# Fitting a minibinder to the charged cleft of adenylate kinase

Adenylate kinase transfers phosphate between nucleotides. The site considered here is crowded with arginine, lysine and acidic side chains, interspersed with hydrocarbon and exposed backbone. Water solvates the polar groups well, so a binder must repay the cost of displacing it.

The target sequence is: MRVILLGAPGAGKGTQARFITEKFGIPQISTGDMLRAAVKAGSPLGQQVKGVMDSGGLVSDDIIIALIKERITEADCAKGFLFDGFPRTIPQAEALKDAGVTIDHVVEIAVDDEEIVSRIAGRRVHPASGRVYHTEHNPPKVAGKDDVTGEELIQREDDKEETVRHRLSVYHSQTKPLVDFYQKLSAAEGTPKYHSIAGVGSVEQITAKVLSALS

The starting binder, 65 residues with three helices, is: QEDDETIAIEVIIDFLYSDSDTEKYSSEEIRLAYKEIKKLLKKRPDNSEYRFLYNFFERVLKSRQ

Computed backbone of the complex, before any changes:
Amino acid sequence: MRVILLGAPGAGKGTQARFITEKFGIPQISTGDMLRAAVKAGSPLGQQVKGVMDSGGLVSDDIIIALIKERITEADCAKGFLFDGFPRTIPQAEALKDAGVTIDHVVEIAVDDEEIVSRIAGRRVHPASGRVYHTEHNPPKVAGKDDVTGEELIQREDDKEETVRHRLSVYHSQTKPLVDFYQKLSAAEGTPKYHSIAGVGSVEQITAKVLSALS
Amino acid sequence: QEDDETIAIEVIIDFLYSDSDTEKYSSEEIRLAYKEIKKLLKKRPDNSEYRFLYNFFERVLKSRQ
Repeated sequence: MRVILLGAPGAGKGTQARFITEKFGIPQISTGDMLRAAVKAGSPLGQQVKGVMDSGGLVSDDIIIALIKERITEADCAKGFLFDGFPRTIPQAEALKDAGVTIDHVVEIAVDDEEIVSRIAGRRVHPASGRVYHTEHNPPKVAGKDDVTGEELIQREDDKEETVRHRLSVYHSQTKPLVDFYQKLSAAEGTPKYHSIAGVGSVEQITAKVLSALS
Repeated sequence: QEDDETIAIEVIIDFLYSDSDTEKYSSEEIRLAYKEIKKLLKKRPDNSEYRFLYNFFERVLKSRQ
């Protein structure tokens, strides 16, 4: 089973990726992990990646596809794999298809932007302990204070609305068009099968829908 | 043992090609990435993602002081 997982940052993809990979005995393949591993190993392809990055360039889709083709021949991919974070653009999706990498399912975890902003921007953290609160859904006893120490809570830079909205803007411009691309591909060619799952409700409810779609 | 440039590139790759956050990385790792992204932005001053990461890493480092 070969799966592409789509969804905005903060939609809950990581949780669903874990359940899918565990259920079907398939590895999660991350573009970032492959690129970092190649750079760390100092392989010929890793040296090429580092050289492109040093020049201020972008790693080409050809390099990423070459890494994917090597990765999917490994023994842990015998039952398939899950892609998370690739493809992220229409050209990447076209390159994947043109390379002959077959995909059985595309699963979108769909969440409205304002829902994602609410989930992330309300997060508050006690730095010393790592205890996490949410201003609406899991508030501290005293606003802005840690329940255990009384020390101040912070909002991480990652969780600031401006940061979250920037990441959402990038997703909508580059990755969201893949929803239409894969829906059209599915209708025209019959594969991959396309599934849109609302990322609302409990983790158990969302997971049940995802696993049912892949059954 | 990895050198500083390799560590910096690995961090930047993670933010460009994955959904990473700053909890994964120490202040030193973010500092190395900040130095490197500054160089990349000078080479590609019109790259909006490099500009975003440059400003973002700067704010992260200030918030951790």

All structures and binding changes described here are computed, and none is measured. Each mutant is made from the baseline, the best design so far, and compared with it. Edited positions always belong to the binder.

## 1. F to Y at position 56

In helix 3, F56 rests against target E157, D158 and T163. With tyrosine here, the binder is predicted to bind more weakly than the baseline, so phenylalanine stays. Y56 hydrogen-bonds to target D158 and R167 but leaves T163. The new bonds may at best repay the cost of stripping water from their partners.

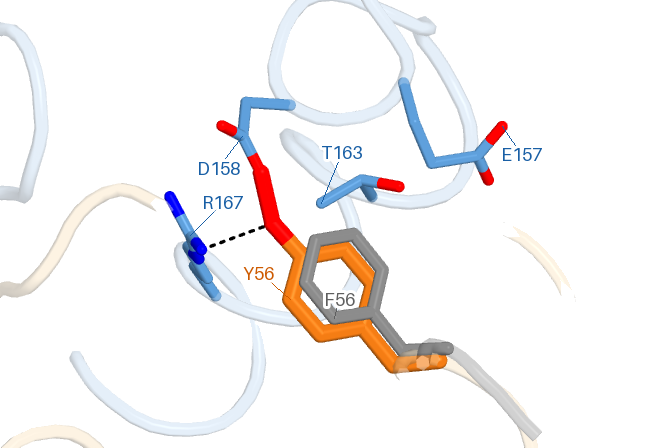
F to Y at position 56, with the old side chain gray, the new one orange, and target E157, D158, T163 and R167 blue. Each close-up shows one of several predicted models, with close polar atoms joined by dashes; the description keeps to bonds found in a majority of the models.

## 2. N to D at position 47

Loop residue N47 has no steady partner on the target. The predicted consequence of aspartate for complex formation is negligible, and the baseline stands. D47 only grazes target L58, whose hydrocarbon presumably offers a carboxylate little.

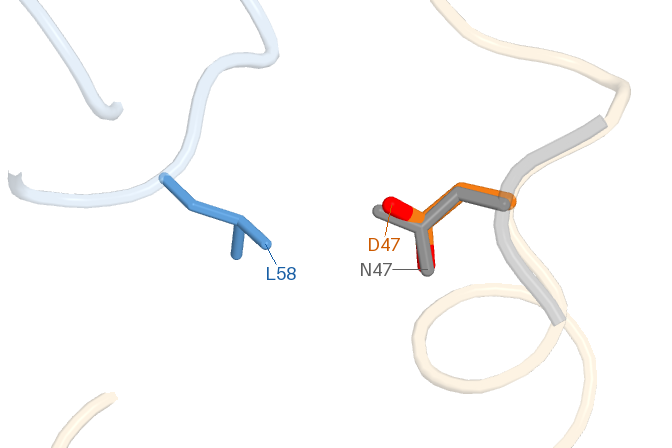
N to D at position 47, beside target L58.

## 3. E to Q at position 23

Loop residue E23 lies against target R156 in a salt bridge. With glutamine, the binder is expected to bind much as before, and the edit is dropped. Q23 hydrogen-bonds to the same arginine, suggesting that a neutral partner suffices.

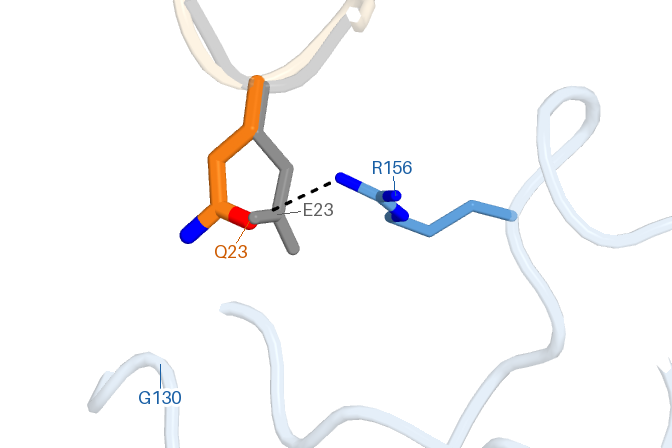
E to Q at position 23, with target G130 and R156.

## 4. S to M at position 20 and E to W at position 49

Loop residue S20 brushes target R167, while E49 in helix 3 hydrogen-bonds to target H166. This mutant is predicted to bind far more weakly than the baseline and is discarded. M20 meets target R167 and W49 meets target V170, but the H166 bond disappears, as does the salt bridge from binder D19 to target K13. Added bulk may displace the loop, although neither edit can be blamed alone.

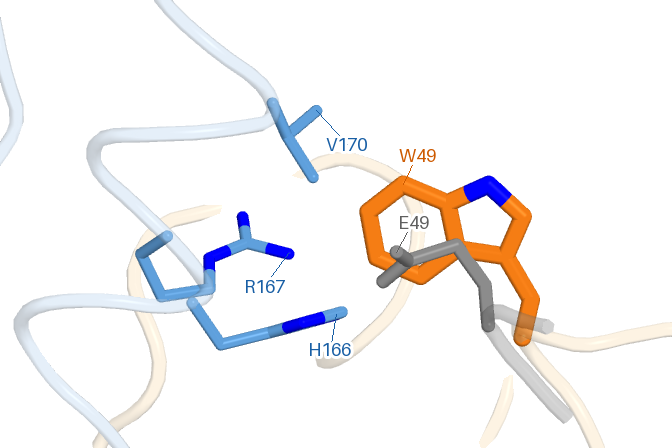
E to W at position 49, with target H166, R167 and V170.

## 5. E to L at position 10 and S to Q at position 63

E10 in helix 1 lies against target R36 and K40, and S63 in helix 3 skims target E157. The computed effect on complex formation is a gain, and both edits enter the baseline.

L10 keeps the old neighbours and adds target V39, plausibly because leucine suits both valine and the hydrocarbon stems of basic residues. Q63 fits against target I154 and R156 and hydrogen-bonds to the backbone of Q155 and E157, probably through its longer reach. Binder S18 loses its bond to target S30. Either edit, or both, could account for the gain.

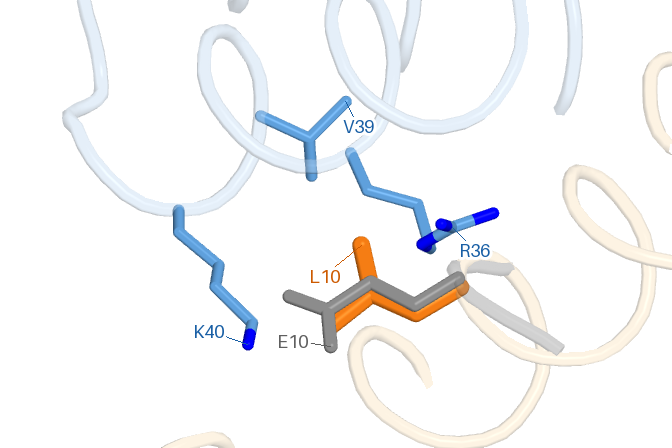
E to L at position 10, with target R36, V39 and K40.

## 6. E to L at position 2 and L to M at position 40

Near the amino terminus, E2 grazes target K40, while L40 in helix 2 lightly touches target M53, D54 and G56. With both edits, the modelled affinity is about unchanged, and neither is kept. L2 settles against target K40 and M40 against target M53 and G56, but these closer contacts apparently add little.

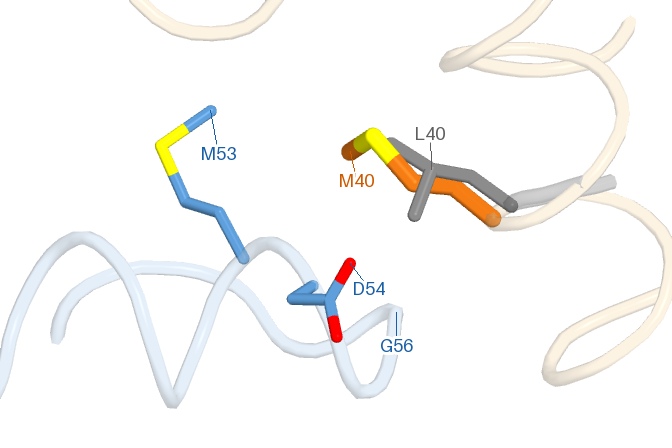
L to M at position 40, with target M53, D54 and G56.

## 7. N to I at position 47

In the present baseline, loop residue N47 just reaches target L58. The isoleucine mutant is predicted to bind more strongly and becomes the baseline. I47 nestles against that leucine, and binder Y50 now joins it. The likely benefit is a small hydrophobic cluster that shields target L58 from water, as neither asparagine nor aspartate does well.

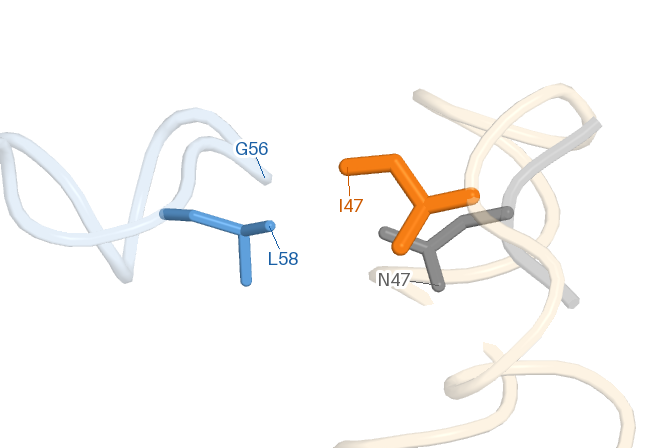
N to I at position 47, with target G56 and L58.

## 8. E to H at position 5

E5 in helix 1 makes glancing contact with target K50. Histidine makes no appreciable difference to predicted complex formation and is not retained. H5 hydrogen-bonds to target D54, perhaps merely replacing a comparable bond to water.

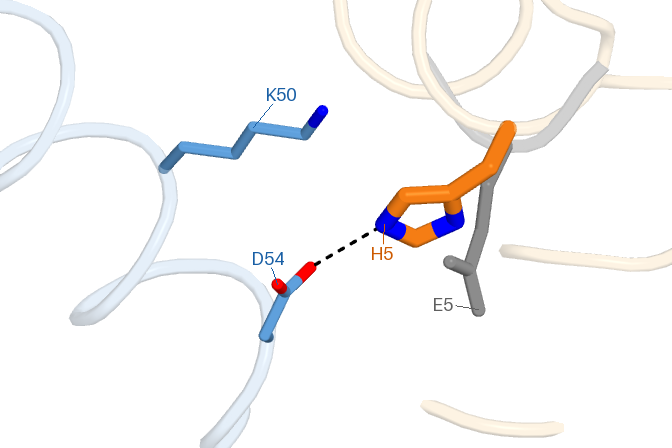
E to H at position 5, with target K50 and D54.

## 9. E to K at position 58

E58 in helix 3 makes no lasting target contact. With lysine, the binder is expected to bind as before, and the baseline stands. K58 also finds no partner, which probably explains why charge reversal is tolerated.

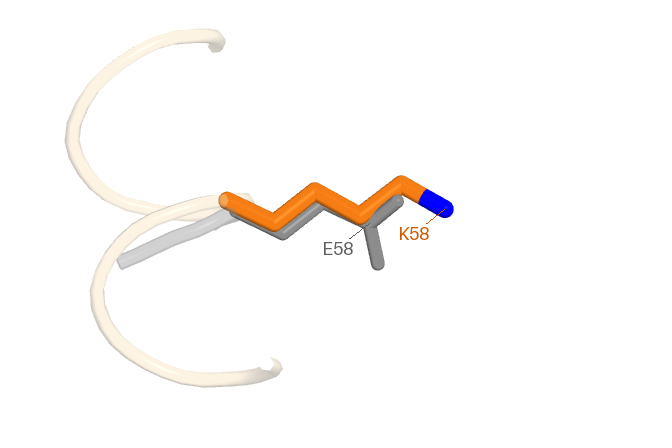
E to K at position 58, with no target residue close enough to draw.

## 10. E to S at position 49

Binder E49 hydrogen-bonds to target H166. The serine mutant is predicted to bind about as strongly as the baseline and is set aside. S49 gives up the bond and only brushes target L58, suggesting that the histidine contact is dispensable.

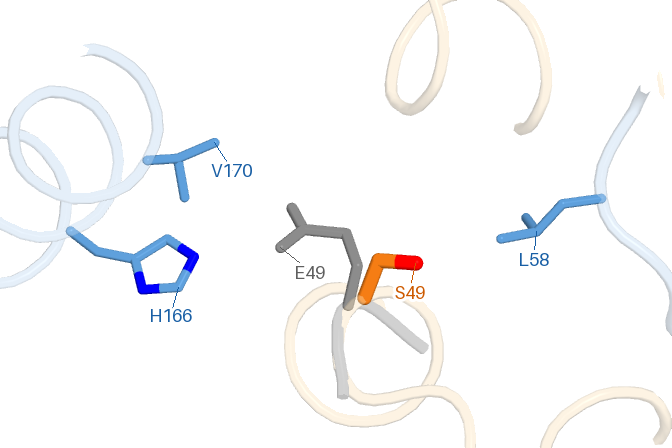
E to S at position 49, with target L58, H166 and V170.

## 11. T to S at position 22

Loop residue T22 sits against target D158, hydrogen-bonding to it through backbone and side chain. The computed effect of serine on complex formation is neutral, so threonine remains. S22 preserves the bonding without the packing, implying that the methyl group contributes little.

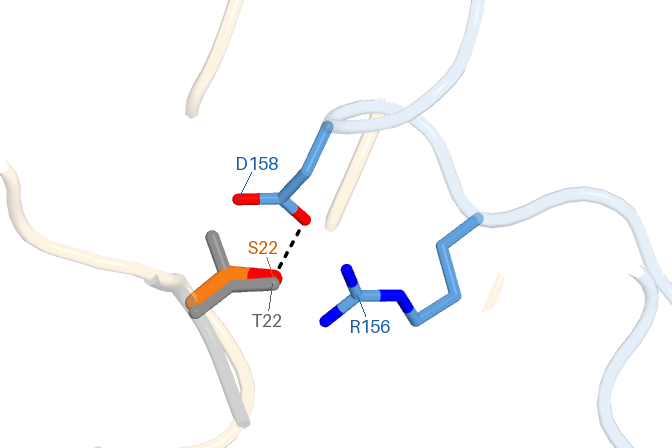
T to S at position 22, with target R156 and D158.

## 12. T to E at position 22 and E to Q at position 49

Binder T22 and E49 bond to target D158 and H166, respectively. With these edits, the binder is expected to hold the target much as before, and neither is adopted. E22 bonds to the backbone of target E157 and D158 but brings like charge near D158, while Q49 only grazes target L58. Binder F56 and Q63 lose some contacts, so gains and losses may cancel.

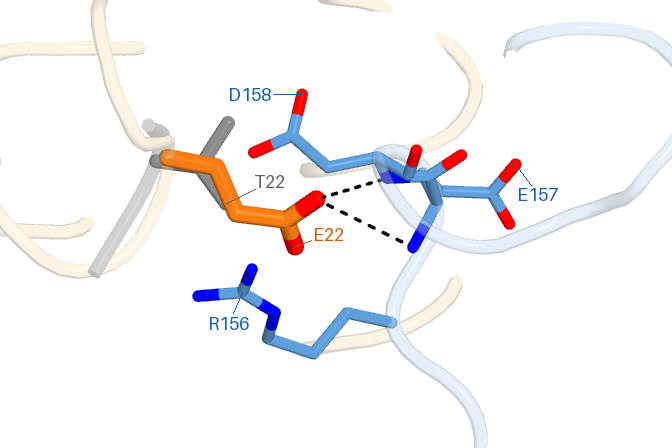
T to E at position 22, with target R156, E157 and D158.

## 13. E to T at position 49

Binder E49 again starts bonded to target H166. The threonine mutant roughly matches the baseline in predicted affinity and is not kept. T49 has no steady target contact, further evidence that this position supplies little.

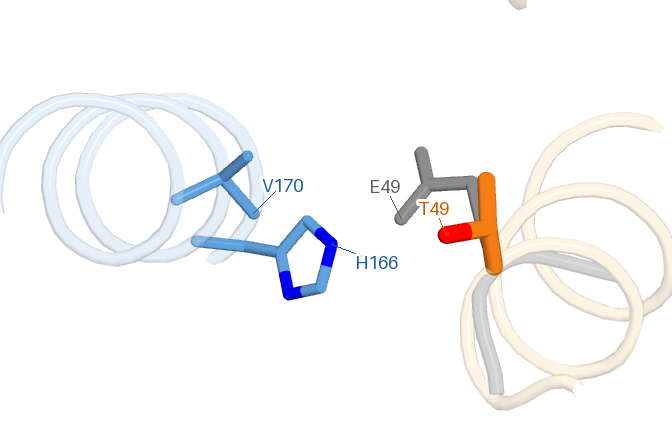
E to T at position 49, with target H166 and V170.

## 14. Y to A at position 17 and D to Y at position 19

Y17 in helix 1 sits among target T31, L35 and V59 and hydrogen-bonds to the V59 backbone. Loop residue D19 pairs with target K13, near the like charge of D84. The predicted consequence for complex formation is a large loss, and both edits are rejected.

A17 makes only a backbone hydrogen bond to target R88. Y19 trades the salt bridge for contact with target P9, R167 and V170, and binder L10 and I13 lose some packing. An emptied pocket and a broken ion pair are both plausible causes, which this mutant cannot separate.

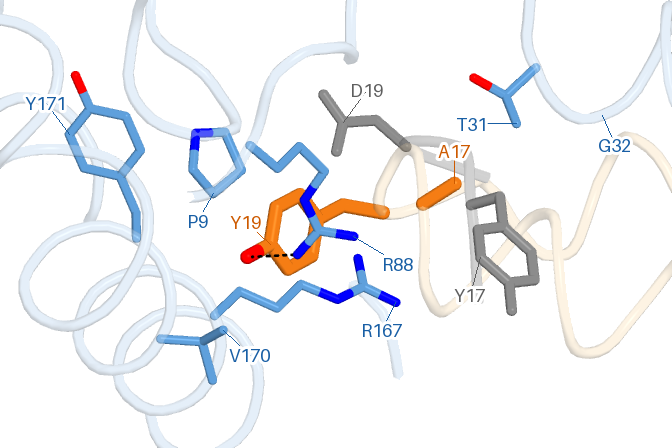
Y to A at position 17 and D to Y at position 19, with target P9, T31, G32, R88, R167, V170 and Y171.

## 15. I to A at position 47 and F to Y at position 56

Binder I47 covers target L58, and F56 lies against target E157, D158 and T163. With both edits, the binder is expected to bind less avidly, so the baseline stands. A47 loses contact with the target, while Y56 keeps the ring's neighbours and bonds to target D158 and R167. Uncovering the leucine may be costly, but this pair alone cannot establish that.

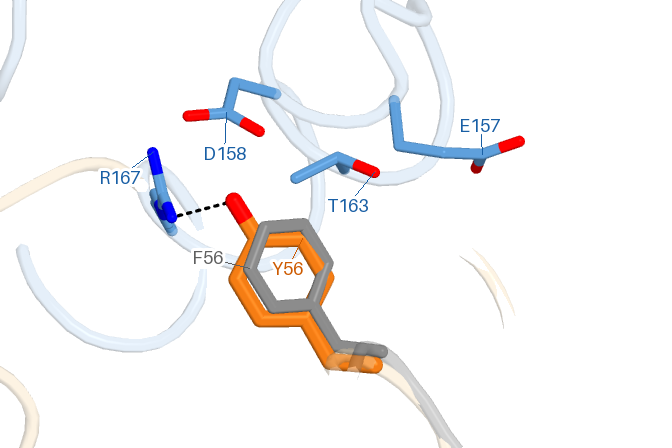
F to Y at position 56 in the double mutant, with target E157, D158, T163 and R167.

## 16. F to Y at position 56

Binder F56, against target E157, D158 and T163, is now edited with I47 intact. This mutant is predicted to bind about as strongly as the baseline and is not adopted. Y56 bonds to target D158 and R167 and retains T163, which may explain why it fares better than in mutant 1. The comparison also points to A47 as the liability in mutant 15.

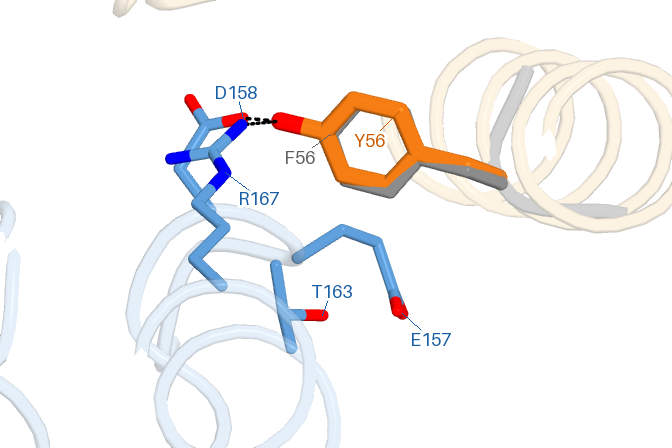
F to Y at position 56, with target E157, D158, T163 and R167.

## 17. R to Q at position 59

R59 in helix 3 lies along target E157 and forms a salt bridge with it. Glutamine brings no real difference in computed complex formation, and arginine stays. Q59 keeps the packing without the charge, suggesting that this ion pair is worth little.

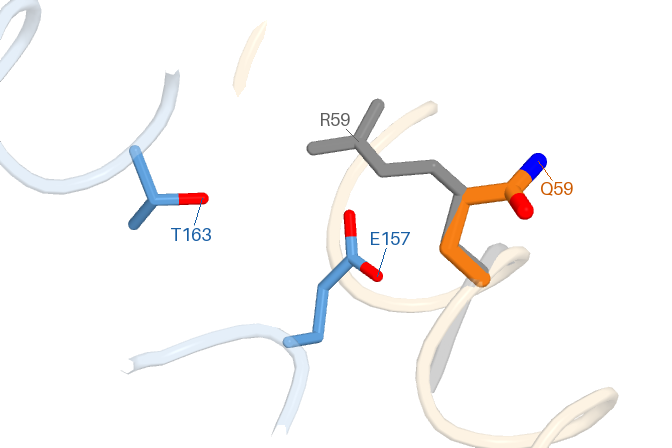
R to Q at position 59, with target E157 and T163.

## What the target wants

The best design carries L10, I47 and Q63 from mutants 5 and 7. It has a confidently modelled interface and is predicted to bind more strongly than the start.

Its sequence is: QEDDETIAILVIIDFLYSDSDTEKYSSEEIRLAYKEIKKLLKKRPDISEYRFLYNFFERVLKQRQ

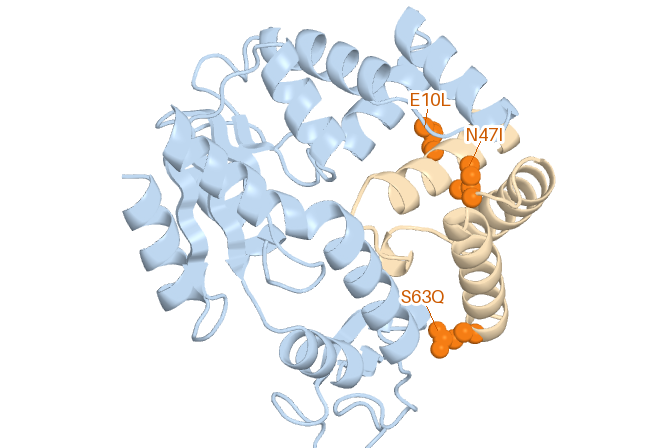
The final complex, with the target pale blue, the binder pale orange and side chains that differ from the start as orange spheres.

The predictions favor a hydrophobic side chain at binder position 47 large enough to cover target L58. They also favor, as a pair, aliphatic L10 beside target V39 and long, polar Q63 reaching the backbone of target Q155 and E157. At binder position 56, phenylalanine suffices, and an added hydroxyl never helps.

They support keeping the binder's aromatic Y17 against target T31, L35 and V59, and its acidic D19 beside target K13. That salt bridge vanishes in both large predicted losses, although it is never tested alone. The changes to avoid are A17 with Y19, bulky M20 with W49, and alanine at position 47.

The binder's charges at positions 23, 49 and 59 can each be removed with little predicted cost. Even in this charged cleft, a hydrogen bond or salt bridge need not improve modelled binding, and added packing helps only in particular places.